# Design review: a minibinder against dihydrofolate synthase/folylpolyglutamate synthase

This site posed a mixed chemical problem. An exposed strand edge needed backbone partners, a hydrophobic helix face needed covering, and the loops around them carried charges of both signs. The target was dihydrofolate synthase/folylpolyglutamate synthase, possibly a single domain of it, from an uncultured Solirubrobacteraceae bacterium. All structures and effects on binding described here were computed, and none was measured.

Target sequence: MGERPLTILDGAHNPAGFVALAASLREVLDGRRLVAVLSVLDDKDAAAMLSELLPLCAGGIATSTANPRTLPPATLRSLAAQIAPEVIFRVEPDPRRALARARELTGPDGVVLATGSLYLLADLMRPAGARPGSAL

Starting binder, 80 residues: MEEVVELIKRLLASGDLVIKLRLSPDEVIIVRIPAEDEDYSRSVREDEDGLEVWVSDPDGQFPLIPALRDGRREIIRPRS

Here is the predicted structure of the unmutated complex.
């Protein structure tokens, strides 16, 4: 039973990637609730990325990564609120806690999507206690 | 879960890599690693002991998927 809720880590990290991701999600979600976990680097067009994804989201959590160029989670949340005020975003700087919280929020029949930066995926997939950038 | 995996296979662009990964006894996730672009590259190494995916961008090089010691991976490759 470890397969619920459906949890997707997607490496999209720019607006073109989010256009493709949104198109894919429209075919996969099938009416399911979607809660996003997001982190975006400060040199990306976060507004364009959020504009593509937020129409599909019931809620979200802005988080951070080990990369020091990560857009602060509070900044990302504020941008999300400007773009889609109906989508409630929370801040949780610890990506593993953010993922766990999103899984609770979306429920067993929902979907969690972690995306926006490959550094977020690396942080989520790194074994507990491993340092960022370690060869394993 | 099988129906979702099939849908993800249909949505893969050429060059995407999709992996079903067990993070813990109680947590299974689907990971999609996009095709390379001008600011990002990847290197994939797979053998009988595991899968390792490294990524490279202007900030550096890091392991996205380190070589697994537990052997609990299923690689879902895009159709050619």
């Amino acid at each position: 039973m470890g397969e619920r809720p459906l949890t997707i880590l997607d490496g999209a990290h720019n607006p073109a990637g989010f256009v493709a991701l949104a198109a894919s999600l429209r075919e996969v979600l099938d009416g399911r609730r979607l809660v996003a976990v997001l982190s975006v680097l400060d040199d990306k067009d976060a507004a364009a990325m959020l504009s593509e994804l937020l129409p599909l989201c019931a809620g979200g959590i802005a988080t951070s990564t080990a990369n020091p160029r990560t857009l602060p989670p509070a900044t990302l949340r504020s941008l999300a609120a400007q773009i889609a005020p109906e989508v409630i975003f929370r801040v949780e700087p610890d990506p593993r806690r953010a993922l766990a919280r999103a899984r609770e929020l979306t429920g067993p029949d929902g979907v969690v999507l972690a995306t926006g930066s490959l550094y977020l995926l690396a942080d989520l997939m790194r074994p507990a206690g491993a340092r960022p950038g370690s060869a394993l | 879960m099988e129906e979702v995996v099939e849908l993800i296979k249909r949505l893969l662009a050429s060059g995407d890599l999709v992996i079903k990964l067990r993070l813990s006894p109680d947590e299974v996730i689907i990971v999609r690693i996009p095709a390379e672009d001008e600011d990002y590259s990847r290197s994939v190494r797979e053998d009988e002991d595991g899968l390792e995916v490294w990524v490279s961008d202007p900030d550096g090089q890091f392991p996205l998927i380190p070589a697994l010691r537990d052997g609990r991976r299923e690689i879902i490759r895009p159709r050619s």

In the starting model, the binder's second strand paired with target T7, L9 and G11. Binder Y40, F62 and L64 lay against the helix running through target L118 to M125, while binder D37, D57 and D59 made polar contacts nearby. Each trial edited the binder and was compared with the working design, the best one up to that point.

## 1. R32A and G60D

With R32A and G60D, predicted affinity fell sharply, and the pair was dropped. Binder R32 had paired with the backbone of target L9 and G11 and formed a salt bridge with target D10, while binder G60 had grazed target Y119. The variant could not be placed reliably on the target. Losing the salt bridge or crowding another acid into the binder's acidic loop could each have been responsible.

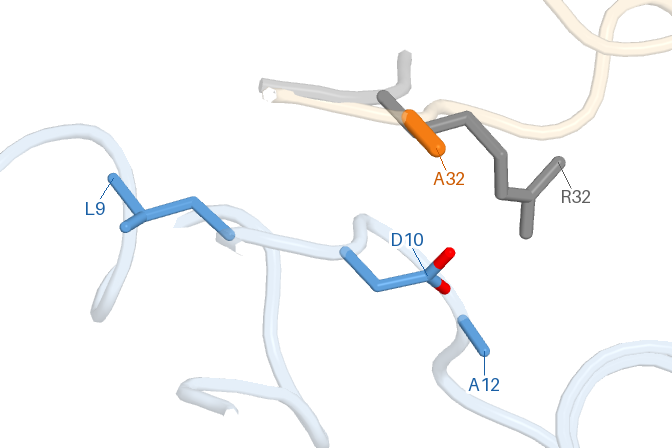
R32A is shown near target L9, D10 and A12, with the old side chain gray, the new one orange and target residues blue. Dashes in these pictures mark polar contacts in a single prediction; the discussion ignores those that don't recur across predictions.

## 2. V28L, Y40H and G60Y

The V28L, Y40H and G60Y variant underperformed the working design in predicted binding and was set aside. Binder L28 reached target E3, H40 still lay against target H13 and L118, and Y60 packed against target Y119. However, binder D57 stopped packing there, D59 lost its hydrogen bond to target N67, and E27 lost its salt bridge to target R103. The new tyrosine may have displaced its loop neighbors, though it was not tested alone.

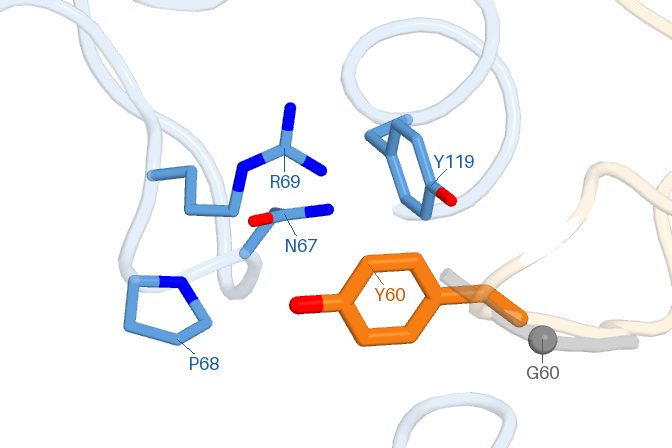
G60Y is shown with target N67, P68, R69 and Y119.

## 3. Y40F, D57E and D59E

Y40F, D57E and D59E together were predicted to disfavor complex formation and were not kept. Binder F40 preserved the tyrosine's contacts. Binder E59 still paired with target R69, but the hydrogen bonds from position 57 to target Y119 and from position 59 to target N67 disappeared. Glutamate has aspartate's charge with a longer reach, so this loop probably depended on precise side-chain length.

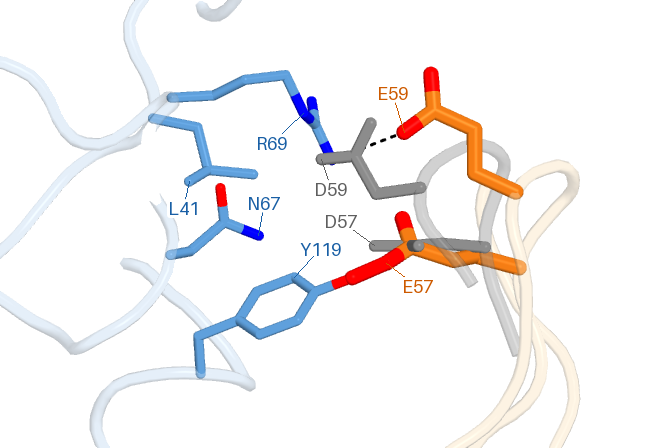
D57E and D59E are shown with target L41, N67, R69 and Y119.

## 4. R42Y

When R42Y was introduced, predicted binding improved, and the variant became the working design. Binder R42, on the third strand, had no lasting target contact, and the tyrosine only brushed target L118. Some contacts elsewhere lapsed, including binder D37 with target N14. An aromatic ring may have suited the edge of the hydrophobic patch, but the contacts explained little of the gain.

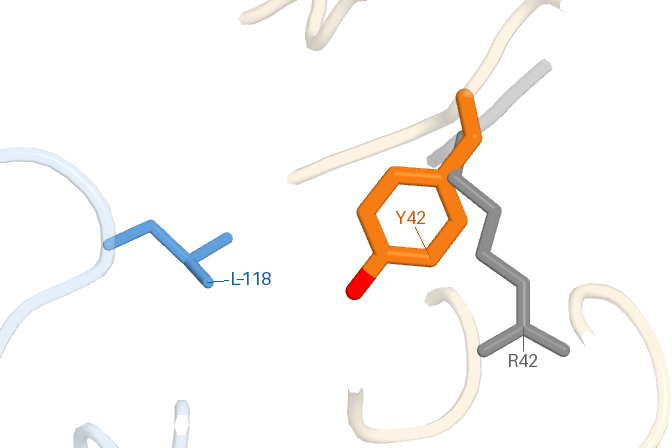
R42Y is shown beside target L118.

## 5. E27D

Once E27D was introduced, the design was modelled as neither a tighter nor a weaker binder, so E27 stayed. This second-strand glutamate had by then only skimmed target L99 and R103. The aspartate formed a salt bridge with target R103 and packed against target R4, and the binder shifted position. The new ion pair brought no net benefit, perhaps because the rearrangement offset it.

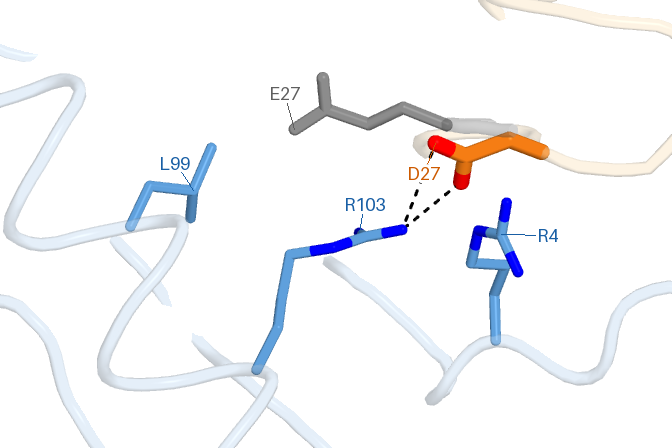
E27D is shown with target R4, L99 and R103.

## 6. Y42K

For Y42K, the predicted affinity went down, and the tyrosine was retained. The lysine lost the light contact with target L118 and the binder moved, gaining hydrogen bonds to target N14 while binder L64 left target M125. Both arginine and lysine had now trailed tyrosine here, suggesting that a neutral ring suited this spot better than a flexible cation.

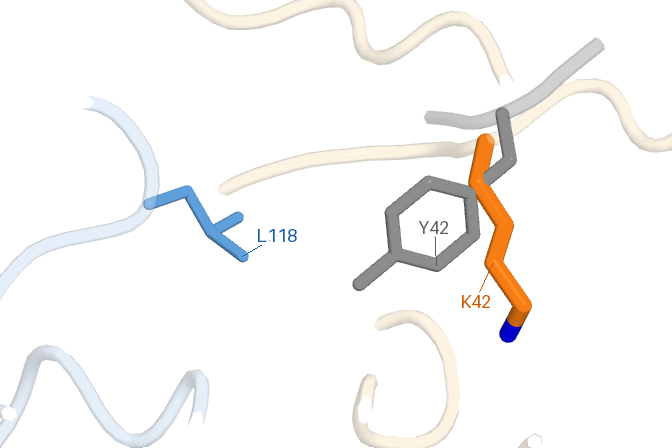
Y42K is shown beside target L118.

## 7. D37E

The D37E variant's predicted binding fell short of the working design's, and it was discarded. Binder D37, in the loop after the second strand, had hydrogen-bonded to target H13. Glutamate bonded to target N14 instead, and binder D39 lost its salt bridge to target K44. The longer side chain apparently changed partners at a cost to the surrounding loop.

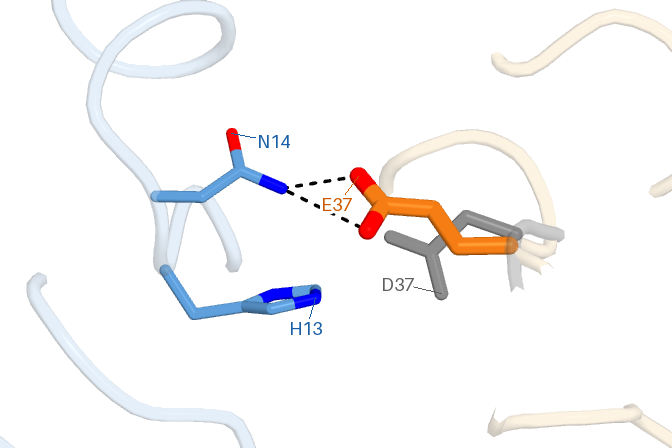
D37E is shown with target H13 and N14.

## 8. L21D

L21D likely favored complex formation, according to the prediction, and was carried forward. Binder L21, on the first strand, had packed against target M125, which the aspartate hardly reached. Binder L64 also lost contact with that methionine. Meanwhile, binder R32 gained packing against target I8 and a hydrogen bond to target S24. The benefit may therefore have been indirect, through better seating of the paired strand.

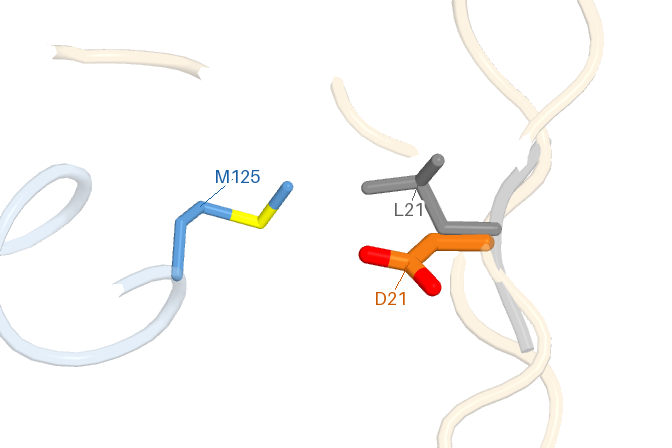
L21D is shown beside target M125.

## 9. I65L

When I65L was introduced, modelled binding weakened, and the edit was rejected. Both side chains packed against target M125 from the binder's fifth strand, but binder R32 lost its contacts with target I8 and S24. Leucine lacks the beta branching that suits strands, so a subtle change in the binder's sheet was a possible cause.

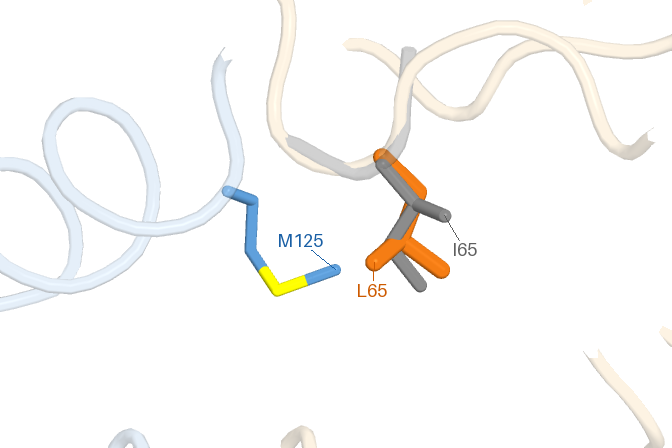
I65L is shown beside target M125.

## 10. D21L and P66R

With D21L and P66R, the design became a weaker binder in the prediction, and neither edit was kept. Binder L21 regained its packing on target M125, while R32 again lost target I8 and S24. Binder P66 had rested against target M125 and P127, but the arginine found no stable partner. The reversion undid an earlier gain, so the arginine's share of the decline was unclear.

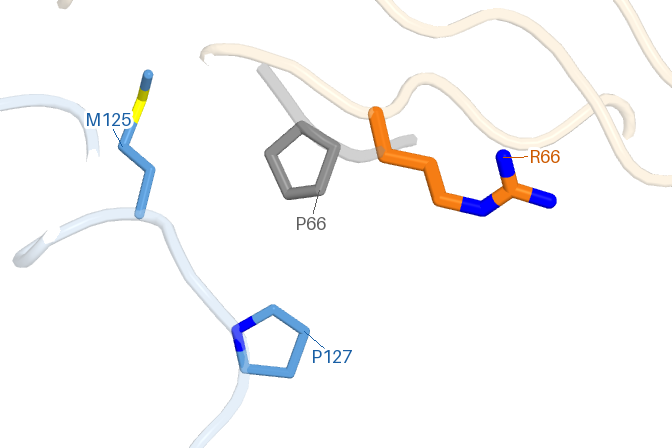
P66R is shown with target M125 and P127.

## 11. P58K and R73K

For P58K with R73K, predicted affinity rose, and both entered the working design. Binder P58 had made no sustained target contact, whereas the lysine formed a salt bridge with target D43, despite lying near the like charge of target R69. On the sixth strand, binder K73 touched target M125 less than the arginine had. The new ion pair was the likelier contributor, but the edits were not separated.

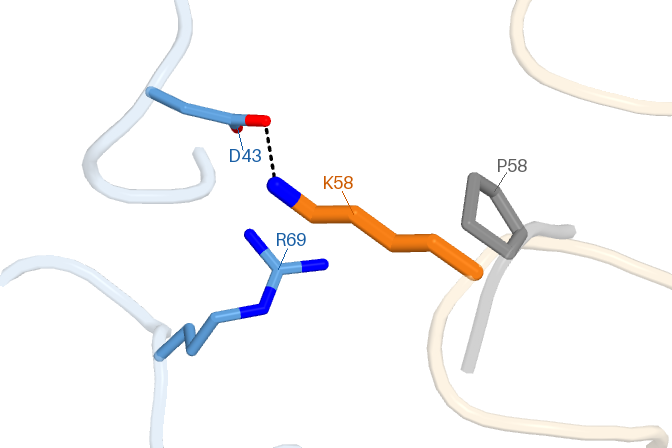
P58K is shown with target D43 and R69.

## 12. Q61E

The Q61E variant matched the working design in predicted binding and was not adopted. Binder Q61, on the fifth strand, had no regular target partner. The glutamate just reached target S134, and binder P63 gained packing against target G133. These peripheral contacts near the target's chain end seemed to add little.

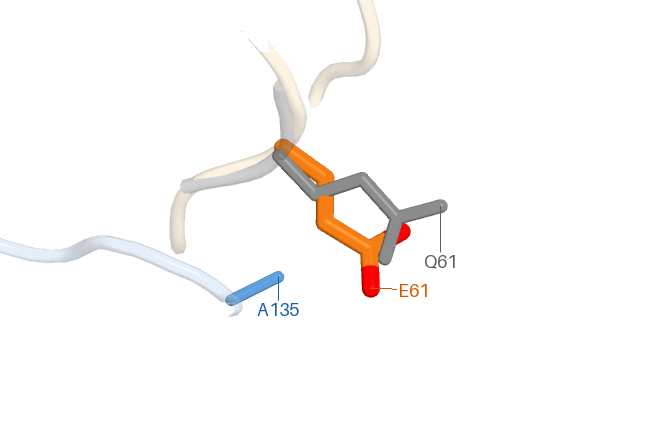
Q61E is shown near target A135.

## 13. D21L and I29L

D21L with I29L was computed to disfavor complex formation, leaving the working design unchanged. Binder L29 packed against target T7 and L9 as isoleucine had, and L21 returned to target M125. Binder R32 lost its hydrogen bond to target S24, and E27 stopped packing against target R103. The S24 bond had now vanished both times L21 was restored, which implicated the reversion without clearing I29L.

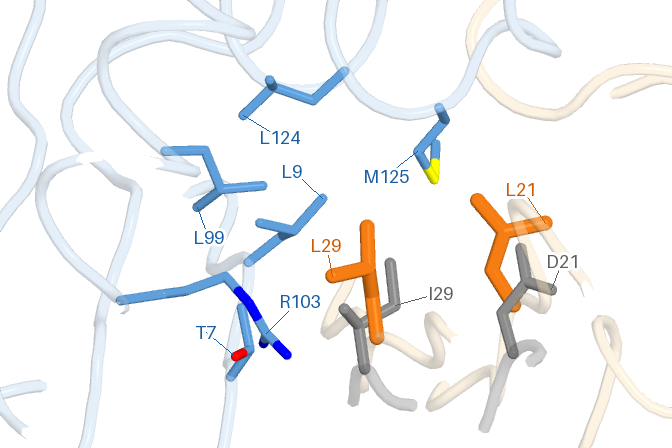
I29L and D21L are shown with target T7, L9, L99, R103, L124 and M125.

## 14. L23K, P25L and I65V

When L23K, P25L and I65V were introduced, predicted binding improved, and all three were carried forward. Binder L23 and P25 had not engaged the target. The new first-strand lysine hydrogen-bonded to the backbone of target L124 and M125, plausibly because exposed carbonyls at a helix end welcome a positive donor. Binder L25 grazed target M1 and G2, and V65 touched target M125 as lightly as isoleucine had. Binder K20 and R22 also gained salt bridges to target E3, and D26 gained a backbone hydrogen bond to target R103. No single edit could be credited.

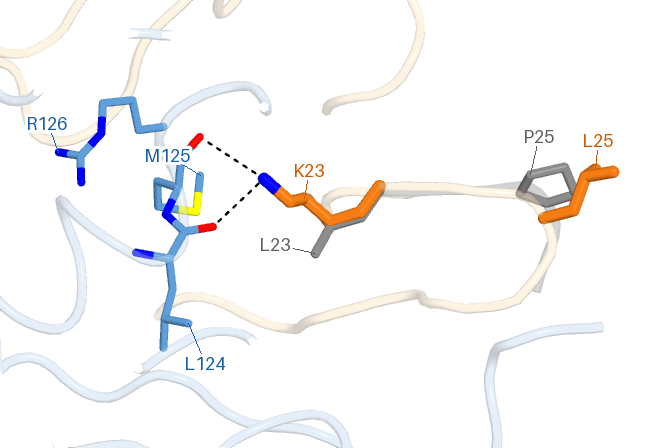
L23K and P25L are shown with target L124, M125 and R126.

## 15. R22K, V31Y and D59S

Once R22K, V31Y and D59S were introduced, the design was predicted to be a far weaker binder and was abandoned. Binder K22 lost the arginine's bonds to target M1 and E3, and S59 lost the aspartate's bonds to target N67 and R69. Binder Y31 still packed against target L9 and M125, but neighboring R32 lost target I8 and S24, possibly because the larger ring disturbed the strand. Damage in several regions prevented assigning a cause.

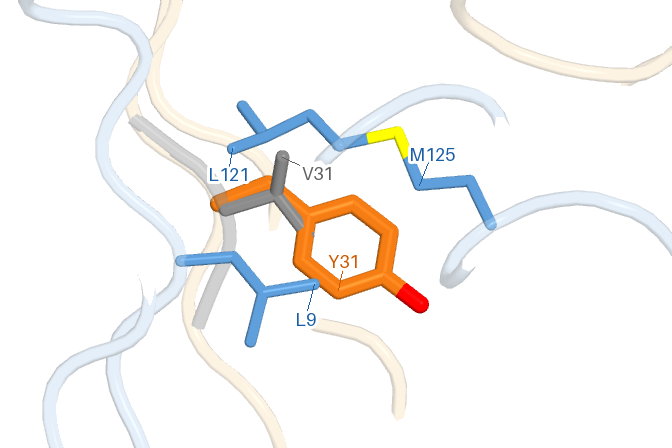
V31Y is shown with target L9, L121 and M125.

## 16. Y40L, K58G and V65I

For Y40L, K58G and V65I, predicted affinity dropped steeply, and none was retained. Binder L40 kept target L118 but lost H13, G58 gave up the salt bridge to target D43, and I65 packed more against target M125. The binder shifted, breaking its distant links to target E3 and L124. The lost ring and charge may have helped hold the overall orientation.

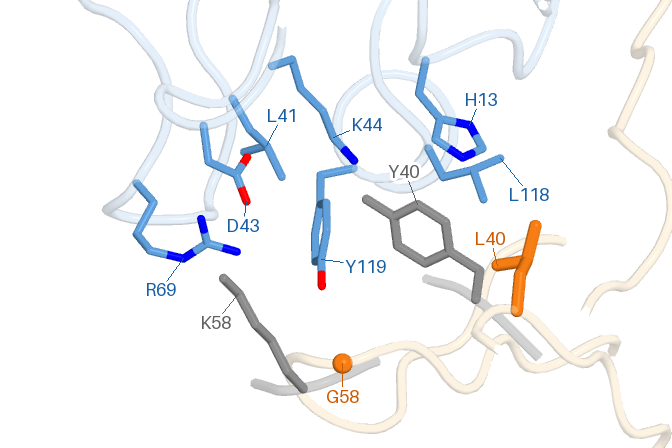
Y40L and K58G are shown with target H13, D43, K44, R69, L118 and Y119.

## 17. K20N and E27T

The K20N and E27T variant fell far below the working design in predicted binding and was dropped. Binder N20 lost the salt bridge to target E3. Binder T27 kept only a faint contact with target R103, while D26 and V28 lost their backbone hydrogen bonds to target R103 and G2. Since aspartate had been tolerated at position 27, removing the charge there may have mattered, although K20N could equally have been responsible.

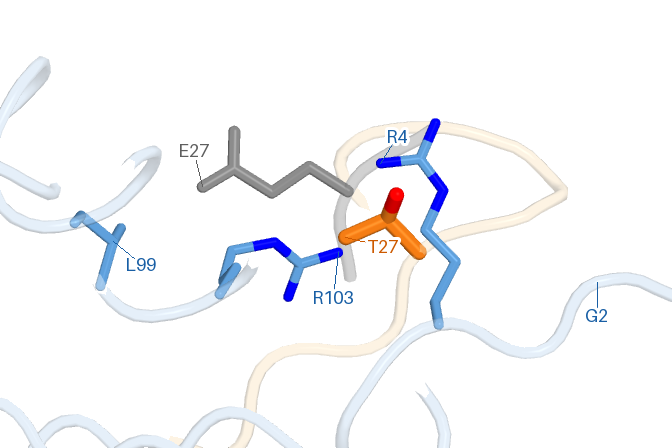
E27T is shown with target G2, R4, L99 and R103.

## 18. P66R

P66R alone was predicted to disfavor complex formation, so the proline stayed. The arginine gave up proline's packing against target M125 and only grazed target P127. Binder P34 also lost target L118, though D57 gained packing against target Y119. As in trial 10, a long, charged side chain seemed a poor substitute for a compact nonpolar ring in this loop.

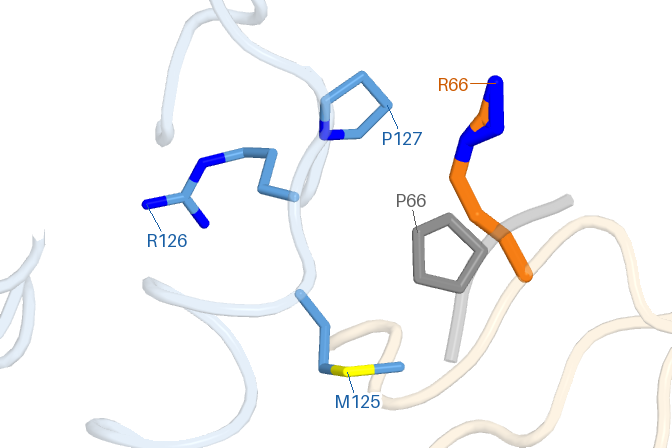
P66R is shown with target M125, R126 and P127.

## The resulting design

The best design was the one from trial 14, carrying L21D, L23K, P25L, R42Y, P58K, I65V and R73K. Its predicted binding was far better than the starting binder's, and its interface was modelled with confidence.

Final sequence: MEEVVELIKRLLASGDLVIKDRKSLDEVIIVRIPAEDEDYSYSVREDEDGLEVWVSDKDGQFPLVPALRDGRKEIIRPRS

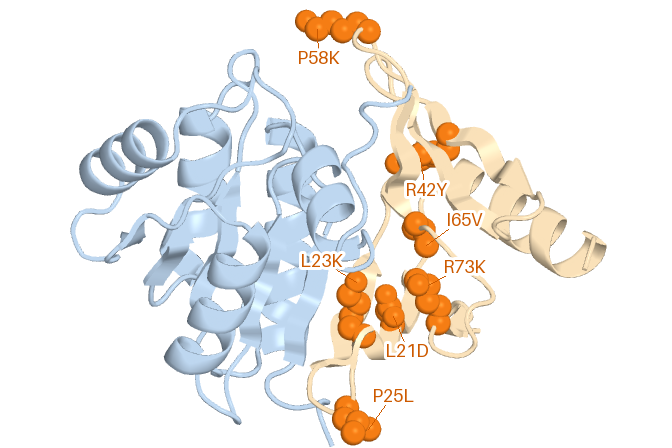
The whole final complex is shown with the target pale blue, the binder pale orange and side chains that differ from the start as orange spheres.

## What the predictions favor

The predictions favored a binder strand paired along target T7 to G11, with branched hydrophobic residues at binder positions 29 and 31 and R32 engaging target I8, D10 and S24. Binder F62, L64 and P66 covered the hydrophobic helix, with an aromatic ring at 40 spanning target H13 and L118 and tyrosine preferred at 42.

Around that core, the favored design had short acids at binder positions 37, 57 and 59, facing target H13, Y119 and N67/R69 respectively, and D39 facing target K44. Basic residues at binder positions 20 and 22 met target E3, K23 met the helix end, and K58 met target D43. Aspartate was preferred to leucine at binder position 21, and either acid served at 27. Several of these preferences rested on grouped edits or on contacts alone.

The predictions argued against lengthening the loop aspartates, placing a cation at binder position 42, or using leucine at 65 or arginine at 66. Extra packing on target M125 was no reliable guide, particularly when it came at the expense of binder R32's contacts.